The target is a RidA family protein from Alphaproteobacteria.

Target sequence (residues named without a prefix): MAAYCRAVVEGDYIHVSGTVGADPETGEMPEDAGLQARNIFRIVKPVLEENGSGIDLVIRNRVFLTDIEHLQAVAEVLRENFADNPPANTTLLTGIPAPGAKVEIEITAKRRDA

Starting antibody Fv (heavy chain H: and light chain L:, each numbered sequentially): VH: QVQLQQPGAELVQPGTSVRLSCKASGYTFTDYFIHWVKQRPGQGLEWIGEILPQYGLVNYNEKFKTKATLTVDKSSSTAYMQLSSLTSEDSAVYYCTRSEIFFPPFDYWGQGTLVTVSA VL: DIQMTQSPASLSASVGETVTITCRASGNILILLAWYQQKQGKSPQLLVYNAKKLADGVPSRFSGSESGTQYSLKINSLQPEDFGSYYCQHYKNLPYTFGSGTKLELK

Co-folded model of the target and the binder:
Amino acid sequence: MAAYCRAVVEGDYIHVSGTVGADPETGEMPEDAGLQARNIFRIVKPVLEENGSGIDLVIRNRVFLTDIEHLQAVAEVLRENFADNPPANTTLLTGIPAPGAKVEIEITAKRRDA
Amino acid sequence: QVQLQQPGAELVQPGTSVRLSCKASGYTFTDYFIHWVKQRPGQGLEWIGEILPQYGLVNYNEKFKTKATLTVDKSSSTAYMQLSSLTSEDSAVYYCTRSEIFFPPFDYWGQGTLVTVSA
Amino acid sequence: DIQMTQSPASLSASVGETVTITCRASGNILILLAWYQQKQGKSPQLLVYNAKKLADGVPSRFSGSESGTQYSLKINSLQPEDFGSYYCQHYKNLPYTFGSGTKLELK
């Protein structure tokens, strides 16, 4: 196993590692921050579902942006995914080590029968 | 306790500019978007644009991009909208209102400023 | 840009009646819709968000619903304080746009 896992299941919770928005099929990092955010959810949603959870059971986000100009494009994606069940959220401006990454999202969710 | 205070009225000449103010109190000014909304008499509401005071991040409705300029003074917790090249089409009530960054509905509104553009 | 088509433009009703106001979005807005109430001479106030969730302090006689791109505000058993204008607004993406409004008048 590498130095980290995509997700760790502990008790009633699923802790998903910070995820950047490279295309899950091609590995390419798109230029558009909104598309990066959409790719993040394309990666995270199956991870949650495979572990007995879903987007509807997310309780905490941490959102990392490289520039404030990415805020509204990323916020639009968050609203689309969380309109019914908004999680607790922290958003920071920071560097992201992955080349070309403009957004990274760390997610914590509950398991469905917990 | 959250308040957005606007002057009640402005009487202005065509072809000039006016700067409308919106003084915020009762919350952390820099953490919320301030939006501006136009309402002509007997007409609906139009979203003009938004500003996030911490960063000066501005997004405009394209319709108003050359008409309106949004700014803030963080030290006085005051948002401003300048309207340029005034015509009779600009006579309206202008509201400032706020939203959370990730919750766009407008939760608190100023009382509005009536701008009257007269010859 | 997503447009909101609101109807009716005006509506007369008596205290105790039930009324429904509708908005149709020109595209999919994924329940990201608010309703505002504006009483005569006052600023708008948030009434409903995310299509059907009531803002704090809003009486339960107000309810929102959605079907496809159509969104409705229902007011059960009208009270004297409910007369005024109502506006829908979407917030799926910029620009945010409002419906044209519905003026609810005492019959």

Every structure and outcome here comes from a computer prediction, and none has been tested experimentally.

## Round 1: H:103

Q: Is H:F103W, in CDR-H3, predicted to help engage the target?

A: No, it is inconsequential, and the starting design remains the baseline. H:Phe103 has no steady contact, while the larger tryptophan reaches Arg79, Phe82, Ala83 and Pro86. H:Phe102 also picks up Asn89. The extra packing alone brings no evident benefit.

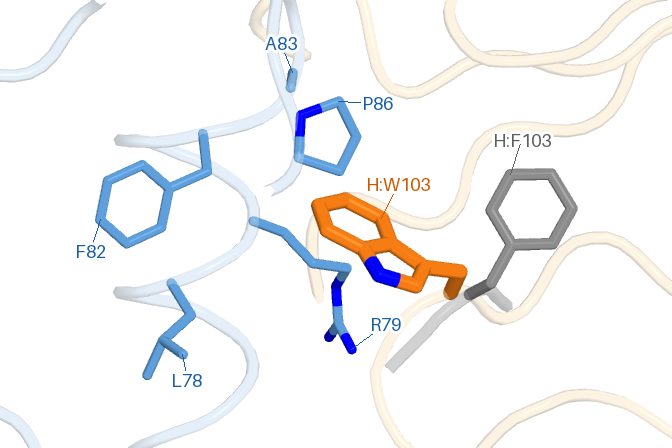
H:F103W near Arg79, Phe82, Ala83 and Pro86, with the old side chain gray, the new one orange and target residues blue. Each close-up shows one of several predicted models, with close polar atoms joined by dashes; only those that persist from model to model count as bonds in the text.

## Round 2: H:58, H:102, H:103

Q: With H:V58T, H:F102I and H:F103W, is predicted binding tighter or looser?

A: Tighter, making this the baseline. H:Ile102 keeps the helix residues Ala75 and Leu78, gives up Leu71 and Thr91, and gains a backbone hydrogen bond to Arg79. H:Trp103 packs as in round 1, H:Ile101 loses Leu71, and H:58 has no steady contact either way. Since tryptophan alone was neutral, the smaller neighbor may let the loop seat better, though that is not isolated.

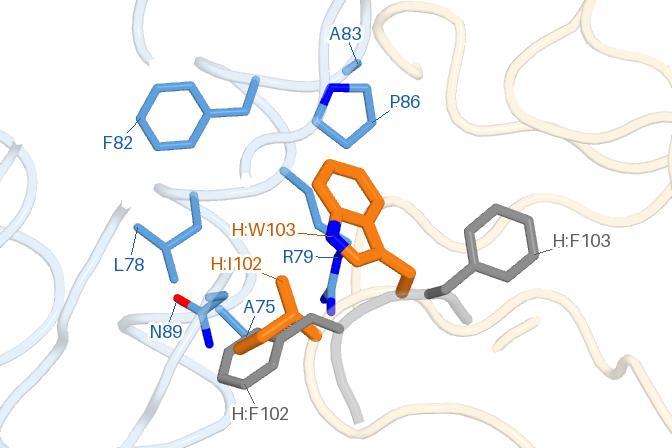
H:F102I and H:F103W beside Ala75, Leu78, Arg79 and Phe82.

## Round 3: L:94

Q: Is modelled binding worse or better with L:L94M?

A: Neither, so the baseline stands. Leucine and methionine, both medium-sized and nonpolar, pack against Gln72 from this CDR-L3 position.

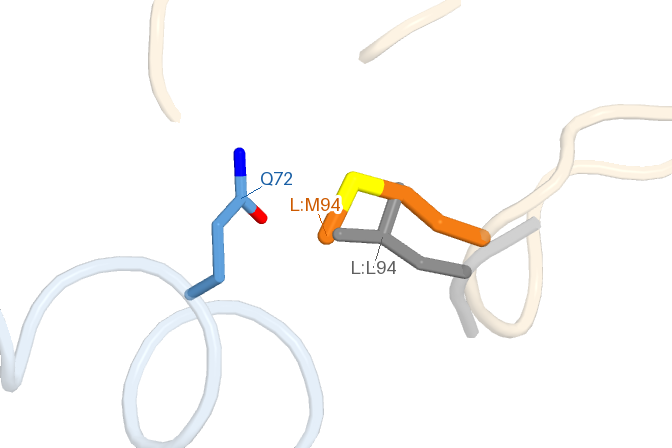
L:L94M next to Gln72.

## Round 4: H:101, H:102, H:104

Q: Should we expect H:I101V, H:I102E and H:P104Q to benefit binding?

A: No, they are predicted to be highly detrimental and are dropped. The model cannot place the antibody reliably. Glutamate probably suits the nonpolar Ala75 and Leu78 poorly, and replacing the proline that rests on Arg79 may loosen CDR-H3.

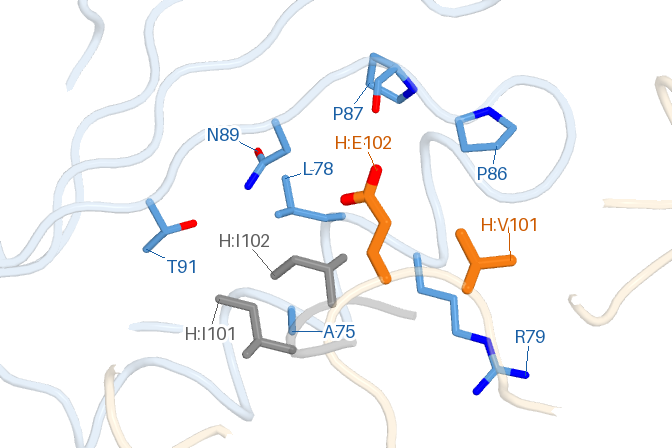
H:I102E and H:I101V with Ala75, Leu78, Arg79 and Thr91.

## Round 5: H:34, H:102, H:103

Q: Do H:I34M, H:I102F and H:W103M make a tighter or a looser predicted binder?

A: Looser, so the baseline stays. H:Phe102 regains Leu71 and Thr91 but lacks the backbone bond to Arg79. H:Met103 holds none of the tryptophan's contacts, and H:34 stays off the interface. Both CDR-H3 losses are plausible causes.

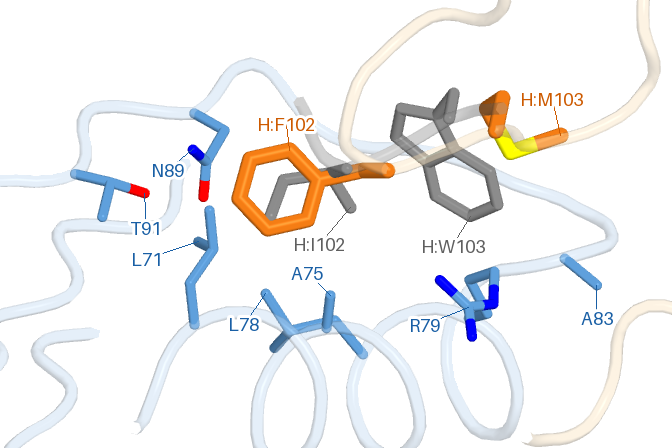
H:I102F and H:W103M with Leu71, Ala75, Leu78 and Arg79.

## Round 6: H:55, H:103, L:30

Q: Is computed binding worse or better with H:Y55F, H:W103F and L:L30N?

A: Worse, and none is kept. H:Phe55 still covers Ile68 and Leu93. H:Phe103 retains most of the tryptophan's partners, trading Ala83 for Pro87, while L:Asn30 only grazes Glu80, where leucine packed. Smaller side chains at these two sites may cover the surface less well.

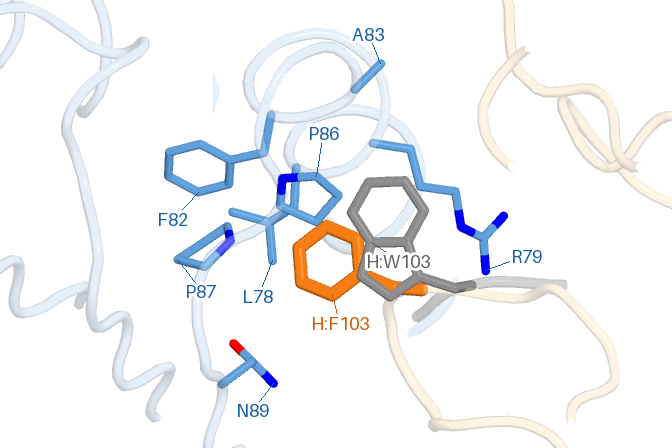
H:W103F near Arg79, Phe82, Ala83, Pro86 and Pro87.

## Round 7: H:56, H:57, L:32

Q: Are H:G56D, H:L57Y and L:L32I predicted to favor engagement?

A: Yes, and they join the baseline. In CDR-H2, H:Leu57 had only been brushing the target's helix. Tyrosine lies across Ile68, Glu69, Leu71 and Gln72 and hydrogen bonds to the Gln72 backbone. H:Asp56 makes no steady contact.

In CDR-L1, L:Ile32 adds Glu80 to its Arg79 contact. Nearby, L:Lys92 gains a salt bridge to Glu76, and L:Asn93 packs on that same glutamate. The broad tyrosine ring is a likely contributor, but the three mutations share the credit.

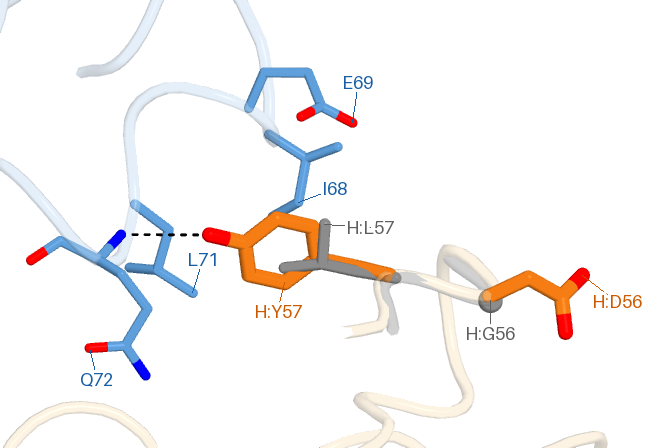
H:L57Y and H:G56D beside Ile68, Glu69, Leu71 and Gln72.

## Round 8: H:55, L:30, L:32

Q: Against the baseline, do H:Y55L, L:L30K and L:I32D tighten or loosen predicted binding?

A: They loosen it greatly and are discarded. L:Lys30 forms a salt bridge with Glu80 and L:Asp32 with Arg79, but the lysine also approaches the positive Arg38. H:Leu55 keeps the tyrosine's partners, while H:Glu50 and H:Tyr57 lose their hydrogen bonds to Gln72. The new charge pairs may not repay those losses and the cost of shedding water.

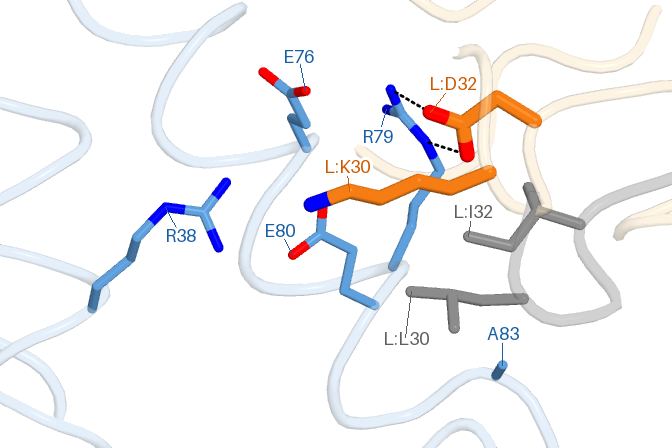
L:I32D and L:L30K with Arg38, Arg79 and Glu80.

## Round 9: H:52, L:32, L:96

Q: Does modelled binding get worse or better with H:L52V, L:I32K and L:Y96L?

A: Much worse, leaving the baseline in place. No dependable binding mode emerges. Lysine at L:32 would put a positive charge beside Arg79, and leucine cannot make L:Tyr96's hydrogen bond to Gln72. Either could contribute.

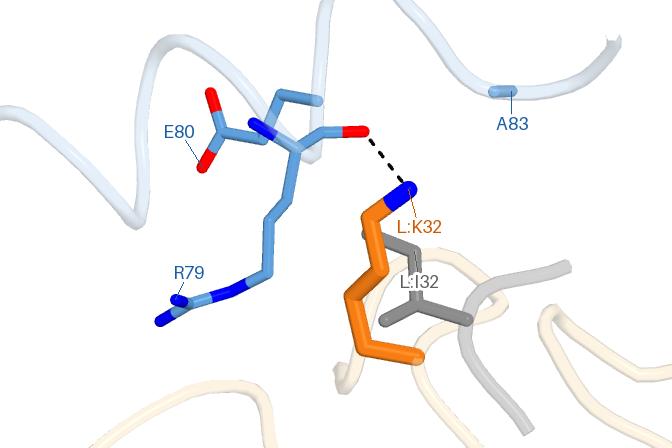
L:I32K with Arg79, Glu80 and Ala83.

## Round 10: H:55, H:57, H:101

Q: Can H:Y55L, H:Y57H and H:I101W be expected to help binding?

A: No, they are predicted to hurt and are set aside. H:His57 hydrogen bonds to Glu69 but no longer reaches Leu71 or Gln72. H:Leu55 and H:Trp101 keep the old partners, the latter Thr91. Reduced coverage of the helix is a reasonable suspect.

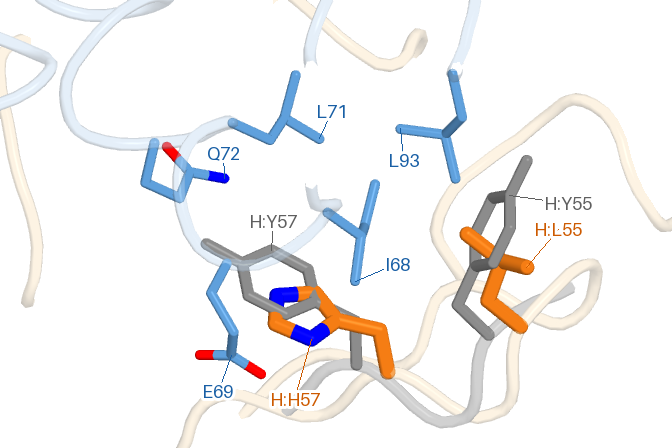
H:Y57H and H:Y55L near Ile68, Glu69, Leu71, Gln72 and Leu93.

## Round 11: L:94

Q: On the present baseline, is L:L94M a tighter or a looser binder in the model?

A: Neither; predicted affinity about matches the baseline, and leucine stays. Both side chains again pack on Gln72, suggesting that either fills the role.

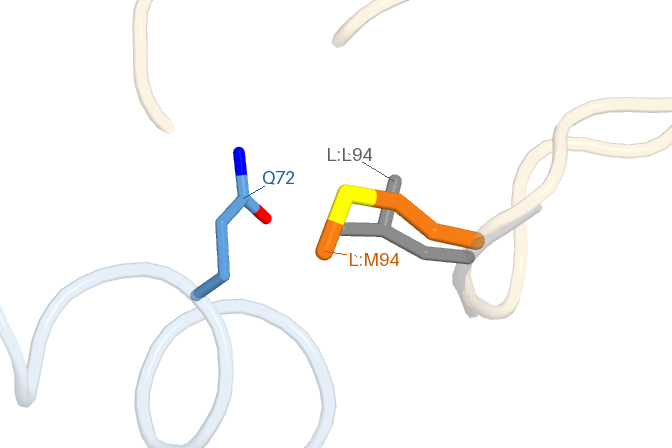
L:L94M beside Gln72.

## Round 12: H:52, H:57, L:31

Q: Is predicted binding worse or better with H:L52R, H:Y57F and L:I31F?

A: Far worse, so all are rejected. The complex is too uncertain to read contacts from. Arginine brings charge near the nonpolar Ile68 and Leu71, H:57 loses its hydroxyl, and a bulky ring replaces the isoleucine against the loop residues Ala83 and Asp84. Their effects cannot be separated.

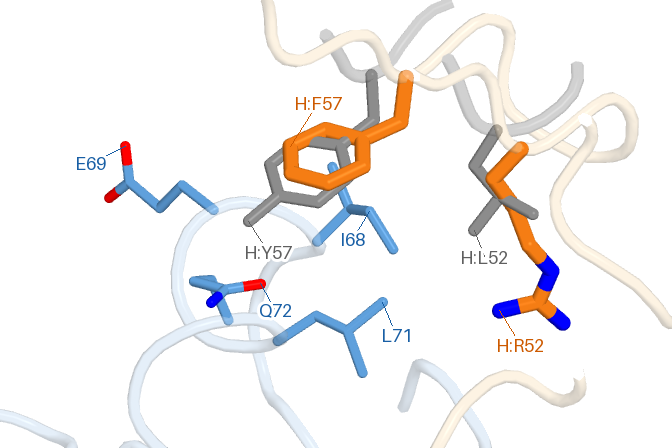
H:Y57F and H:L52R with Ile68, Glu69, Leu71 and Gln72.

## Round 13: H:59, H:102, L:96

Q: Do H:N59Y, H:I102L and L:Y96W count as beneficial in the prediction?

A: No, they are detrimental, and the baseline holds. H:Leu102 keeps the isoleucine's contacts and adds Asn89. However, L:Trp96 replaces a hydrogen bond to Gln72 with packing, H:Tyr59 loses a faint touch there, and H:Tyr57 loses both Leu71 and its Gln72 backbone bond. The trouble may center on Gln72.

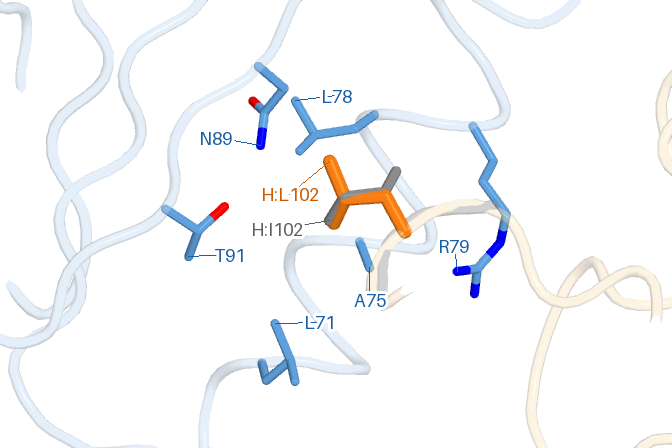
H:I102L among Ala75, Leu78, Arg79 and Asn89.

## Round 14: H:55, H:57, L:93

Q: Is the H:Y55E, H:Y57W and L:N93T variant expected to bind more tightly or more loosely?

A: More loosely, so it is not adopted. H:Trp57 covers the same helix residues without the hydrogen bond, and L:Thr93 still meets Glu76. H:Glu55 sets a charge against Ile68 and Leu93, probably a poor match for those greasy side chains.

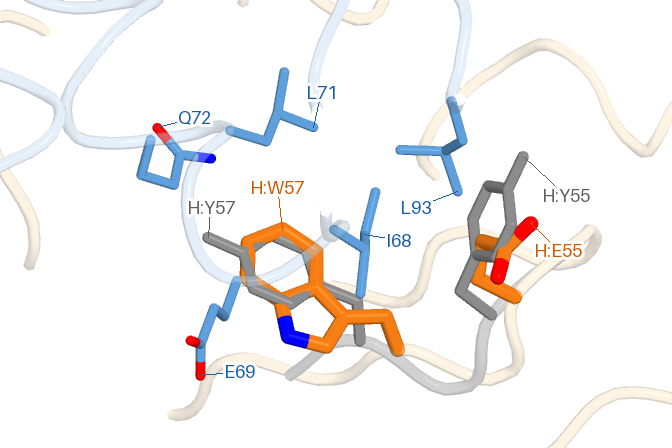
H:Y57W and H:Y55E near Ile68, Leu71, Gln72 and Leu93.

## Round 15: H:33, H:55, H:57

Q: Is computed binding worse or better with H:F33L, H:Y55F and H:Y57E?

A: Much worse, and the baseline is retained. In CDR-H1, H:Leu33 loses the phenylalanine's contact with Leu71. H:Glu57 just skims Ile68 and the like-charged Glu69, while H:Phe55 packs as before. Removing two rings from around Leu71 likely costs a lot.

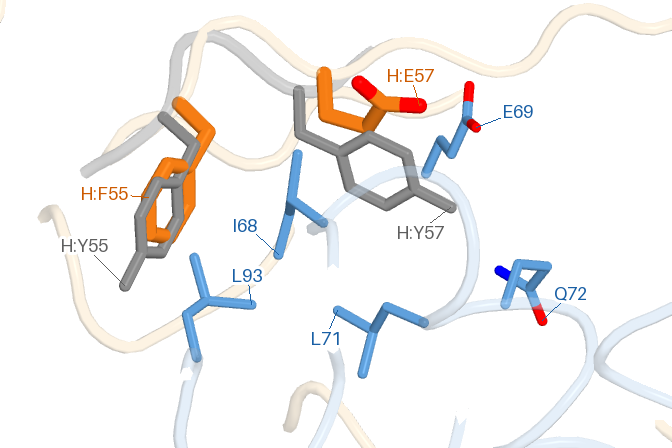
H:Y57E and H:Y55F with Ile68, Glu69, Leu71 and Leu93.

## Round 16: H:105

Q: Is H:P105Y predicted to benefit engagement?

A: Yes, and it enters the baseline. Neither residue makes steady target contact from this CDR-H3 position. Elsewhere, the H:Tyr57 hydrogen bond, the L:Ile32 contact with Glu80 and the L:Lys92 bridge to Glu76 all disappear. The contacts do not explain the gain, though an effect on loop shape is possible.

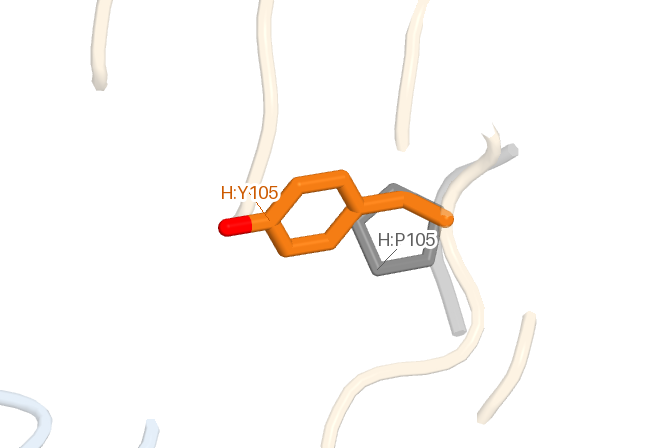
H:P105Y, with no target residue close enough to draw.

## Round 17: H:52, L:92, L:96

Q: Do H:L52Y, L:K92W and L:Y96V give tighter or looser modelled binding?

A: Looser, so they are left out. L:Trp92 keeps the backbone bond to Arg79 but swaps the Glu80 salt bridge for packing. L:Val96 loses light contact with Gln72 and Arg79, while H:Tyr52 gains packing on Ile68. The missing charge pair may matter.

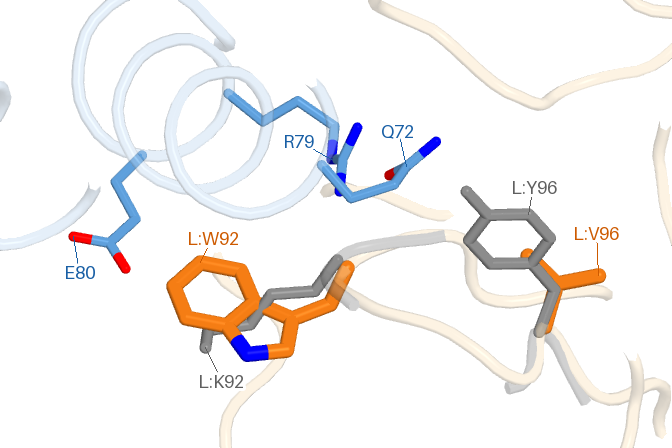
L:K92W and L:Y96V with Gln72, Arg79 and Glu80.

## Round 18: H:102, H:103, H:104

Q: Is predicted binding worse or better with H:I102F, H:W103F and H:P104V?

A: Far worse, and the baseline is unchanged. H:Phe102 keeps the isoleucine's contacts and adds Val63, Leu71, Asn89 and Thr91. But H:Phe103 loses Ala83, and H:Val104 hardly reaches Arg79. As in round 4, removing this proline may unsettle the loop.

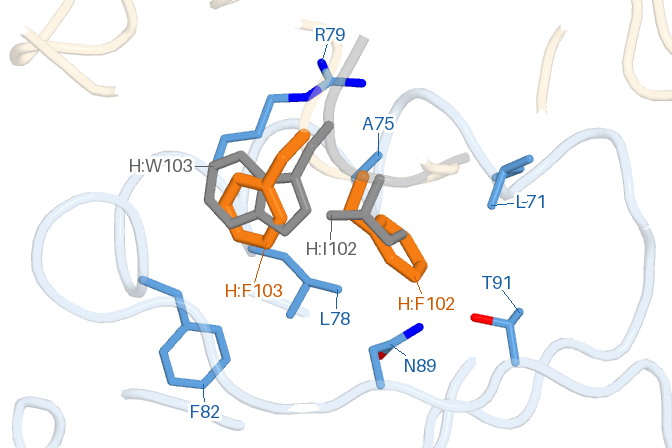
H:I102F and H:W103F among Leu71, Leu78, Arg79 and Phe82.

## What this target wants

The best design comes from round 16 and is predicted to bind far better than the start, with a confidently modelled interface. It carries H:G56D, H:L57Y, H:V58T, H:F102I, H:F103W, H:P105Y and L:L32I.

Final sequence: VH: QVQLQQPGAELVQPGTSVRLSCKASGYTFTDYFIHWVKQRPGQGLEWIGEILPQYDYTNYNEKFKTKATLTVDKSSSTAYMQLSSLTSEDSAVYYCTRSEIIWPYFDYWGQGTLVTVSA VL: DIQMTQSPASLSASVGETVTITCRASGNILIILAWYQQKQGKSPQLLVYNAKKLADGVPSRFSGSESGTQYSLKINSLQPEDFGSYYCQHYKNLPYTFGSGTKLELK

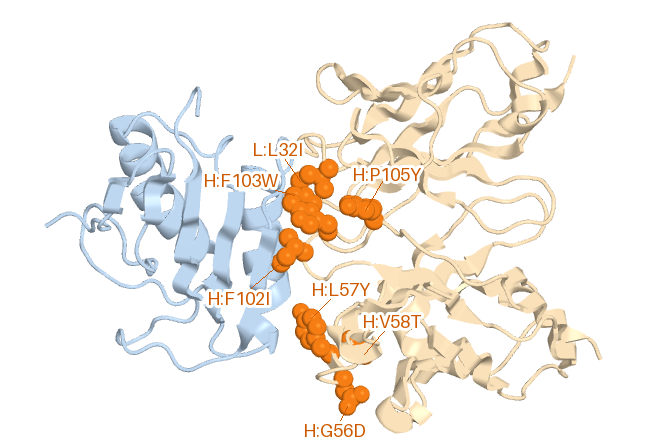
The final complex, with the target pale blue, the binder pale orange and side chains that differ from the start as orange spheres.

The predictions favor aromatic cover around Ile68, Leu71 and Leu93, supplied by H:Phe33, H:Tyr55 and H:Tyr57, with H:Glu50 hydrogen bonding to Gln72. In CDR-H3, they favor compact, nonpolar H:Ile102 on Ala75 and Leu78, paired with broad H:Trp103 over Arg79, Phe82, Ala83 and Pro86. Proline is preferred at H:104 and tyrosine at H:105, the only mutation that helps when tried alone.

On the light chain, the favored pattern is aliphatic side chains at L:30 to L:32 and L:Lys92 opposite Glu80. Backbone hydrogen bonds tie H:Ile102, L:Tyr91 and L:Lys92 to Arg79, while L:Asn50 and L:Lys53 bond to the backbone of Ala83 and Asp84. L:94 accepts leucine or methionine.

The predictions argue against charges at H:55, H:57, H:102, L:30 or L:32, and against replacing H:Pro104 or L:Tyr96, although all these changes were tested alongside others. Extra contacts, even salt bridges, do not by themselves mean better predicted binding.